# Fitting a minibinder to an acidic face of cytochrome c

How can a binder cover a greasy surface surrounded by negative charge? On this cytochrome c from Hydrocarboniphaga, a mostly helical site mixes valines, alanines and aromatic rings with aspartates and glutamate. Nonpolar groups benefit from burial, while carboxylates resist losing their water.

Target sequence: MRSVWKWSVWLSLIVSSVSPALAVELEGFDKDVMQAMDDAFKDLEPVIGARNTEAAISDVQVLLEGYQWTGDYFKARTDTPDAVQWNAEGHALLESVLASLNRQDFEKAAESARATAKNCKACHEVYKKSLSR

Starting binder, 81 residues: SERAEKIFEEILEQAGISEERAKEQYGLLLAIFAYKLRRSGGNIKVAAREMVKMLRRKFKDVPRKKSVDEIAEKVYRKYSQ

The two are predicted to dock like this:
């Protein structure tokens, strides 16, 4: 009988924790910055795999500058704390990519680049409809 | 690189975007242009067209006195030899 109470609480949490794309209005968000970051992400792993340090650092520079801009954008809001957190995590991963490239550790650079791409995708999936408007 | 930066500064000038307007995001905009130039295989005209279109979406209040093609052609002629 007391376990029914615990199950009811858990069922309520499960039902109320549906994680759809939130339709948050993103006024002043620069879609060109997002597109440039997406392009750089698509290029980054191939150029790391080719051991092209110059091209890889160029891609990381776009991503670092883009994460700076998007971080400033989301920090200025009060309704996107998840995006602020994702931005901080992705920025740290990009610093790891850069550090790995500077020591020519391409295996670690590729690993960190994949983790950064997953971070970017997670935020994009939550705000996808707002970015498409 | 120094060459990509010189080309980017010419694009800003031809588009009528002052250094004061661009300064807050200069590093971002330069990094994006350098990327576009590399991806185009060094094709200044292609990269300049894409960059001018982007800059005009960003700086909507700046008068558009020259076409995108006019700007790209002038930048190309100055830096292509």

Every structure and binding outcome here is a computational prediction, not a measurement. Each mutant is compared with the parent, the best design up to that point. Substitutions are always in the binder.

## The face of helix 2

Problem: Binder Leu28 packs against target Glu65 and Trp69 and makes a backbone hydrogen bond to Glu65. Does Leu28Tyr weaken the interaction?

Solution: Yes, predicted binding falls sharply, and the parent stays. No reliable pose emerges, so a poor fit for the larger ring is only an inference.

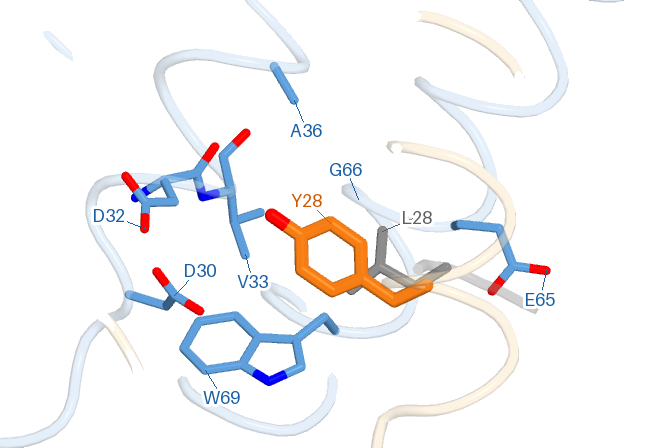
Leu28Tyr near target Val33, Glu65 and Trp69, with the old side chain gray, the new one orange and target residues blue. These views use one predicted model apiece and draw its polar contacts as dashes; the text goes by what most predictions agree on, which may be fewer bonds.

Problem: Binder Tyr35 hydrogen-bonds to the backbone of target Asp39 and rests on Asp39, Ala40 and Val62. Does Tyr35Ser lose or gain affinity?

Solution: It gains predicted affinity and becomes the parent. Serine only grazes target Ser58, Asp59 and Val62. Perhaps accommodating tyrosine costs more than its hydrogen bond repays.

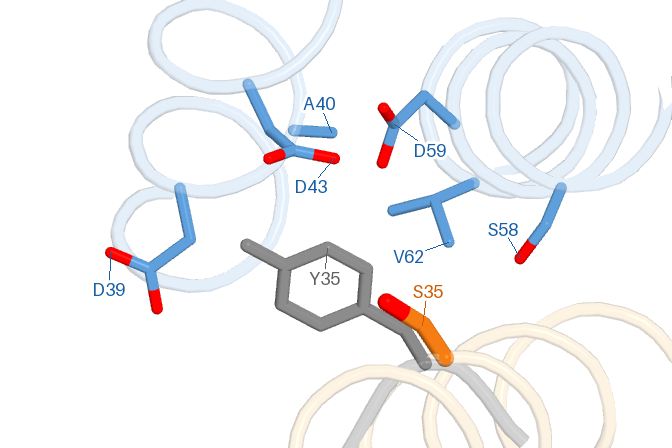
Tyr35Ser with target Asp39, Ala40, Ser58, Asp59 and Val62.

Problem: Binder Gln25 brushes target Trp69. Before ordering Gln25Leu, should we expect it to hurt binding?

Solution: Yes, modelled binding suffers, and the substitution is dropped. Leucine packs on Trp69, but the binder shifts. Despite new contacts elsewhere, its Arg38 loses a salt bridge to target Asp43 and its Ile32 leaves target Ala36, which may outweigh the gains.

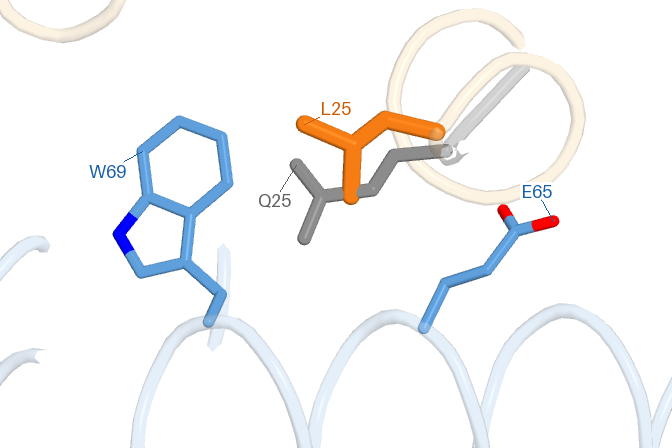
Gln25Leu with target Glu65 and Trp69, the old binder overlaid on the new pose.

Problem: Binder Ala31 sits against target Val62, while Ser35 skims Ser58, Asp59 and Val62. Do Ala31Asn and Ser35Leu together weaken the interaction?

Solution: Yes, greatly in the prediction, so neither is kept. The pose moves, with leucine meeting target Asp39, Ala40 and Asp43 and asparagine making only glancing contacts. Asparagine may suit Val62 poorly, but this mutant cannot separate the two effects.

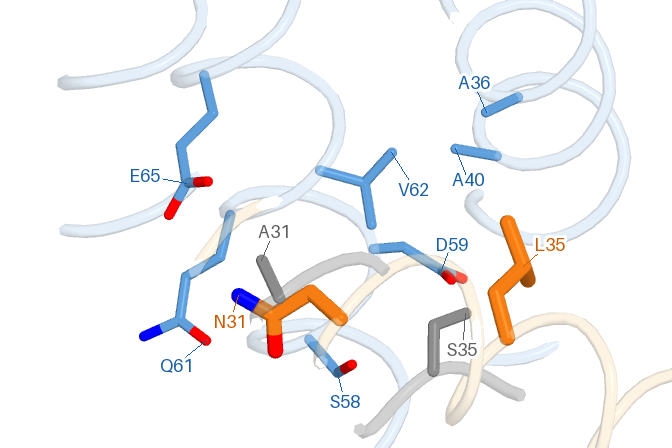
Ala31Asn and Ser35Leu with target Ala40, Ser58, Gln61, Val62 and Glu65.

## Beside target Asp39 and Asp43

Problem: Binder Arg39 lies against target Asp39 and forms a salt bridge with Asp43. Could you tell me whether Arg39Leu loses or gains affinity?

Solution: It gains computed affinity and is the new parent. Leucine packs against both aspartates, and binder Ile32 picks up target Val33. An exposed salt bridge can be worth little, and nonpolar packing apparently serves better here.

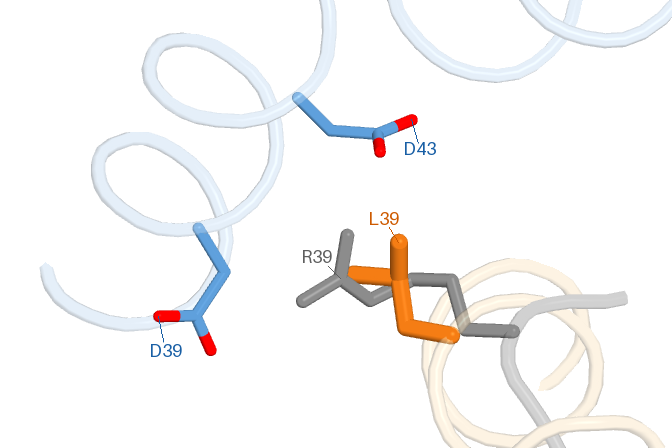
Arg39Leu with target Asp39 and Asp43.

Problem: Binder Ser35 now just reaches target Val62. Before Ser35Tyr goes on the order sheet, does it hurt binding?

Solution: Yes, predicted binding suffers badly, and serine stays. Tyrosine recovers its hydrogen bond to the target Asp39 backbone, but binder Leu39 loses both aspartates and Ile32 loses target Val33. The ring seems to disturb its neighbours' packing.

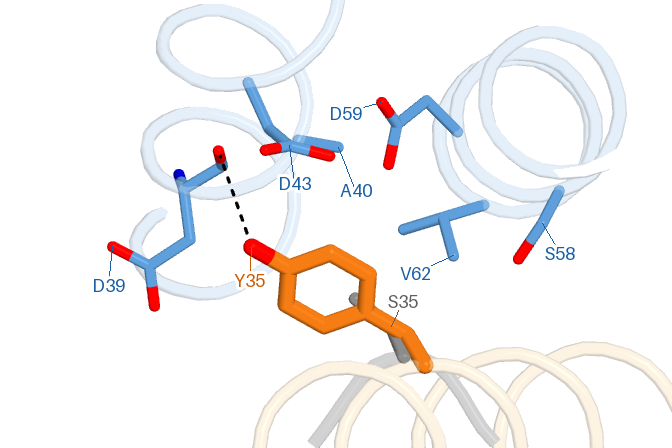
Ser35Tyr with target Asp39, Asp43 and Val62.

## The hydrophobic patch and its surroundings

Problem: Binder Leu28 touches target Val33, Glu65 and Trp69, with a backbone hydrogen bond to Glu65. Does Leu28Lys weaken the interaction?

Solution: Yes, the modelled interaction is much weaker, and leucine remains. There is no trustworthy pose to inspect. Even with Glu65 nearby, a charge is probably costly between valine and tryptophan.

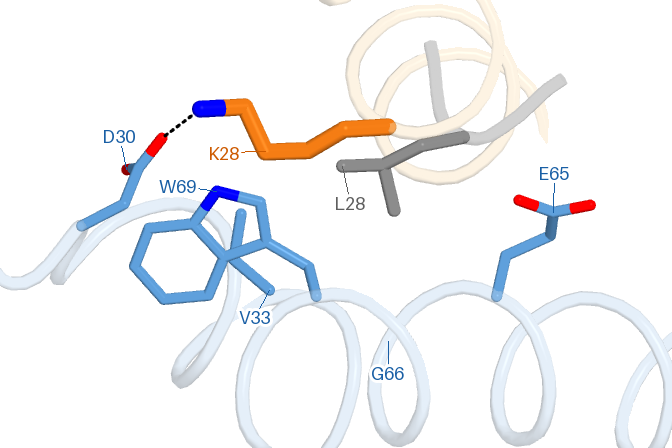
Leu28Lys near target Val33, Glu65 and Trp69.

Problem: Binder Gln25 lightly touches target Trp69, and Gly27 lightly touches Glu65. Does combining Gln25Leu with Gly27Lys lose or gain affinity?

Solution: It gains predicted affinity, and both substitutions enter the parent. Lysine lies against Glu65, while binder Leu25, Leu29 and Met54 gather on target Phe29. This cluster plausibly offsets lost polar contacts, including the salt bridge from binder Lys58 to target Asp30. Gln25Leu alone fared worse in an earlier parent, so neither substitution can claim the credit.

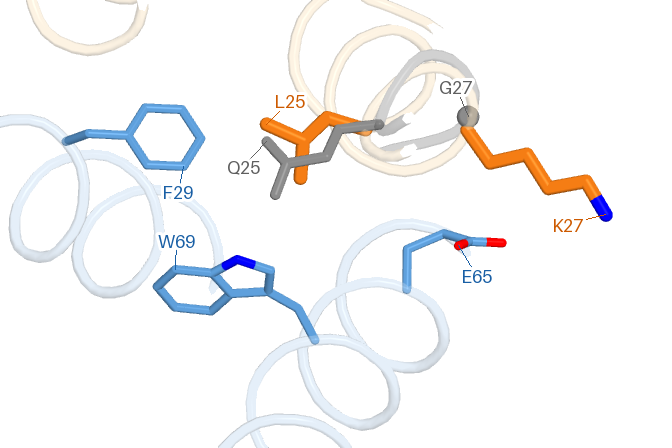
Gln25Leu and Gly27Lys with target Phe29, Glu65 and Trp69.

Problem: Binder Leu28 rests on target Val33, Glu65 and Trp69, and Lys58 on Phe29. Would ordering Leu28Ile with Lys58Thr mean hurting binding?

Solution: Yes, computed binding drops steeply, and the pair is discarded. Both positions keep their partners, and isoleucine adds Phe29, but binder Ile32 and Met54 lose target Val33. Either branched side chain could be unsettling the packing.

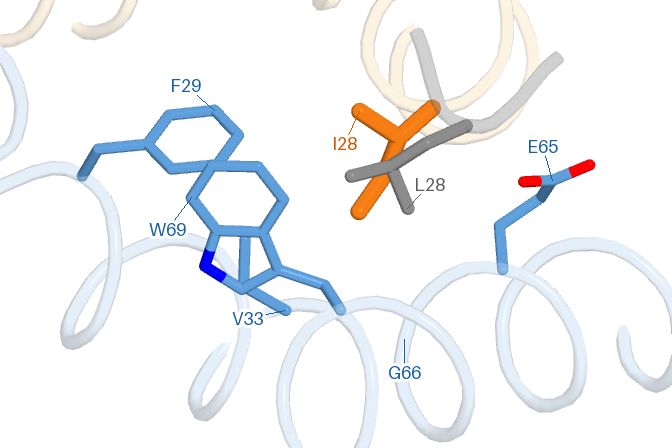
Leu28Ile with target Phe29, Val33, Glu65 and Trp69.

Problem: Binder Leu39 packs against target Asp43. Does Leu39Phe weaken the interaction?

Solution: No, the predicted interaction is essentially unaffected, and the parent is retained. Phenylalanine touches target Asp39 as well as Asp43, suggesting room for either nonpolar shape.

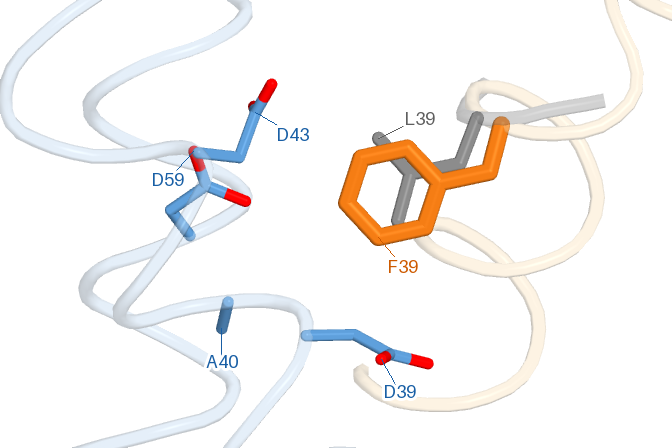
Leu39Phe with target Asp39 and Asp43.

Problem: Binder Leu28 still contacts target Val33, Glu65 and Trp69. In this parent, does Leu28Tyr lose or gain affinity?

Solution: It loses a great deal of predicted affinity and is set aside. Again no dependable pose appears, so the added packing around target Phe29 does not seem to compensate.

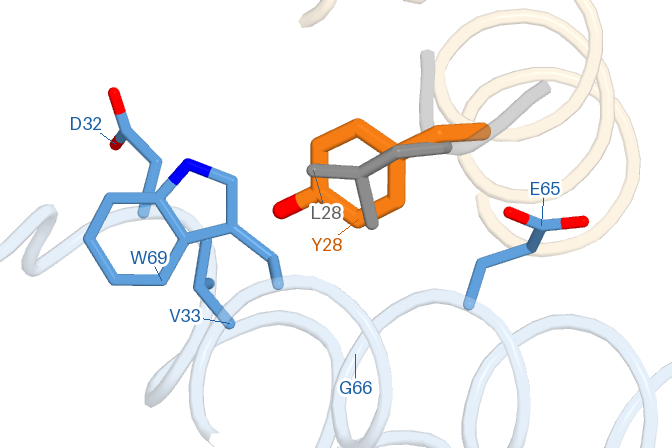
Leu28Tyr near target Val33, Gly66 and Trp69.

Problem: Leu28His puts a smaller ring against those same target residues. Before we order it, does it hurt binding?

Solution: Yes, modelled binding suffers severely, and leucine is kept. Histidine scarcely reaches Glu65 and Trp69, the binder shifts, and its Leu25 and Leu29 leave target Phe29. A flat, polar ring is probably a poor replacement for an aliphatic anchor.

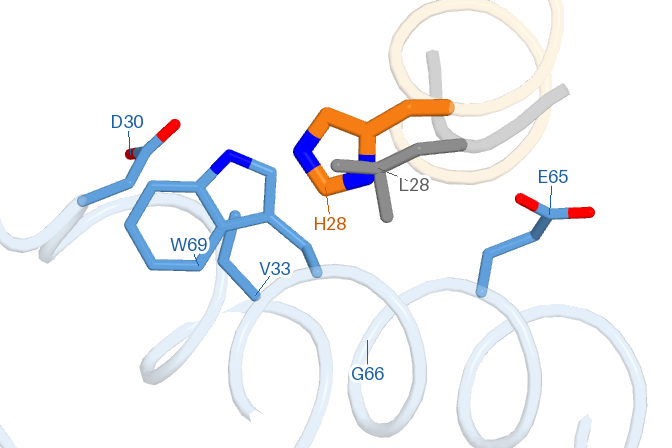
Leu28His with target Val33, Glu65 and Trp69.

Problem: Binder Leu29 packs on target Phe29, and Met54 on Phe29, Asp32 and Val33. Do Leu29Gly and Met54Arg together weaken the interaction?

Solution: Yes, the predicted loss is large, and neither is carried forward. Arginine forms salt bridges with target Asp30 and Asp32, but glycine makes no lasting contact and binder Leu25 also leaves Phe29. Dismantling the cluster is a likely cause, though the blame cannot be divided.

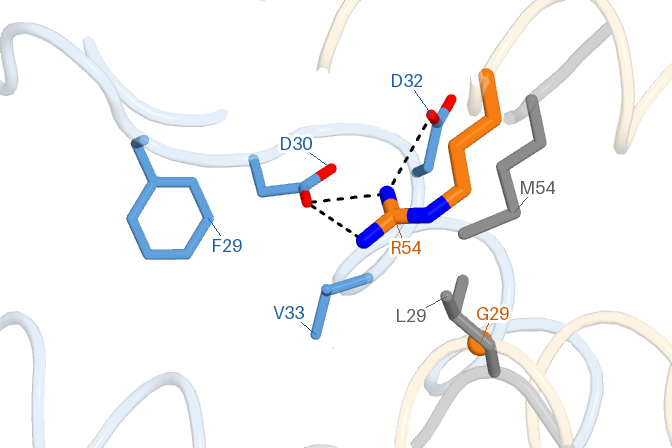
Leu29Gly and Met54Arg with target Phe29, Asp30, Asp32 and Val33.

## Along helix 2

Problem: Binder Ser35 grazes target Ser58 and Val62. Can you tell whether Ser35Leu loses or gains affinity?

Solution: Neither gain nor loss is predicted, so serine stays. Leucine settles on target Ala40 and Val62, suggesting that tyrosine's trouble is its particular size or shape. This also casts suspicion on Ala31Asn in the earlier pair, although that parent differed.

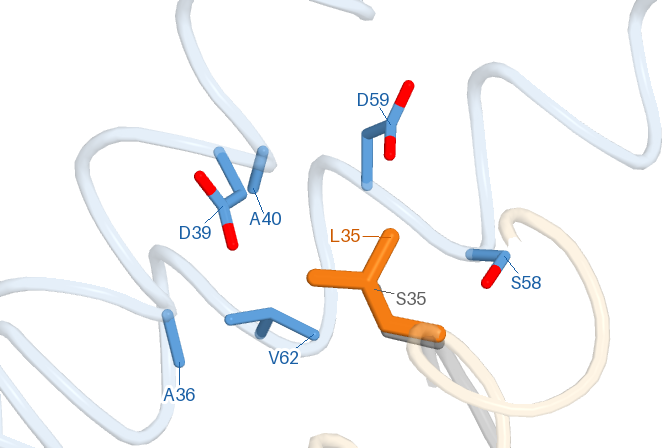
Ser35Leu with target Ala40, Ser58 and Val62.

Problem: Binder Lys27 lies against target Glu65. If Lys27Pro goes on order, should we expect binding to suffer?

Solution: No, it is essentially neutral in the model, and the parent stands. Proline hardly touches Glu65, so lysine's charge appears dispensable.

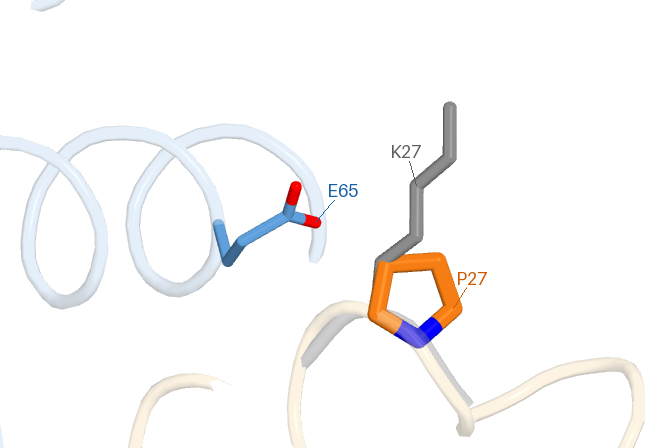
Lys27Pro with target Glu65.

Problem: Binder Arg38 forms salt bridges with target Asp43 and Asp59, packs on Ala55 and hydrogen-bonds to its backbone. Does Arg38Lys weaken the interaction?

Solution: Yes, predicted binding weakens greatly, and arginine is retained. Lysine finds no stable partner, and the pose shifts. Charge alone seems insufficient without arginine's reach and its several hydrogen-bond donors.

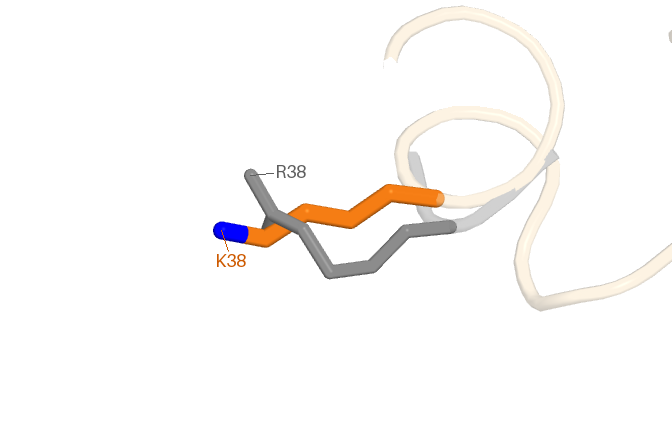
Arg38Lys, with the old binder overlaid on the new pose and no target residue close enough to draw.

Problem: Binder Ile32 packs against target Val33 and Ala36. Does Ile32Tyr lose or gain affinity?

Solution: It loses heavily in computed affinity and is not adopted. No convincing pose is found, so crowding by the ring is only a plausible explanation.

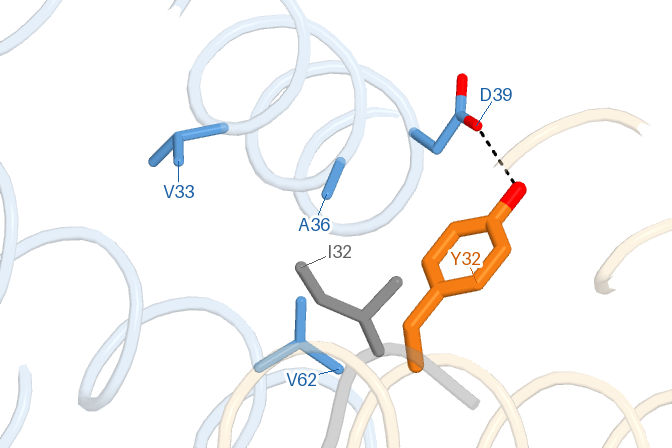
Ile32Tyr near target Val33, Ala36, Asp39 and Val62.

## What this target asks of a binder

The best design carries Gln25Leu, Gly27Lys, Tyr35Ser and Arg39Leu. Its interface is modelled with confidence, and its predicted binding is far better than that of the starting design.

Final sequence: SERAEKIFEEILEQAGISEERAKELYKLLLAIFASKLRLSGGNIKVAAREMVKMLRRKFKDVPRKKSVDEIAEKVYRKYSQ

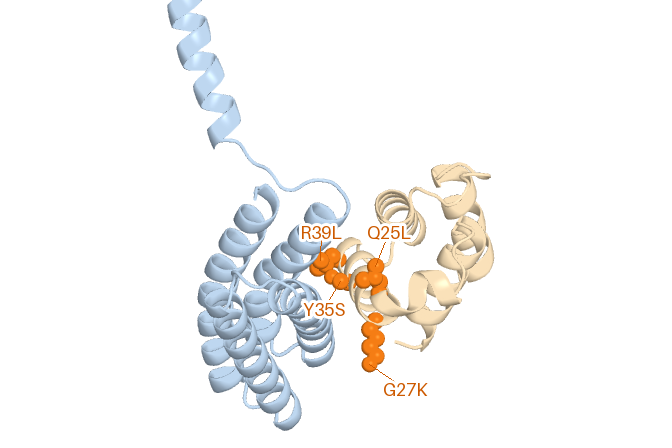
The final complex, with the target pale blue, the binder pale orange and side chains that differ from the start as orange spheres.

The predictions favor an aliphatic core on the binder: Leu28 against target Val33 and Trp69, Ile32 against Val33 and Ala36, and probably a small Ala31 against Val62. Binder Leu25, Leu29 and Met54 cover target Phe29, though their individual contributions are unresolved.

Among the charges, they favor arginine at binder position 38, linking target Asp43, Asp59 and Ala55. Binder Arg57 also pairs with target Asp32 but is untested. Elsewhere the binder has some freedom, with leucine or phenylalanine at 39, serine or leucine at 35, and lysine or proline at 27.

They argue against tyrosine at binder positions 28, 32 and 35, histidine or lysine at 28, lysine at 38, and trading nonpolar packing for salt bridges simply because the target is acidic.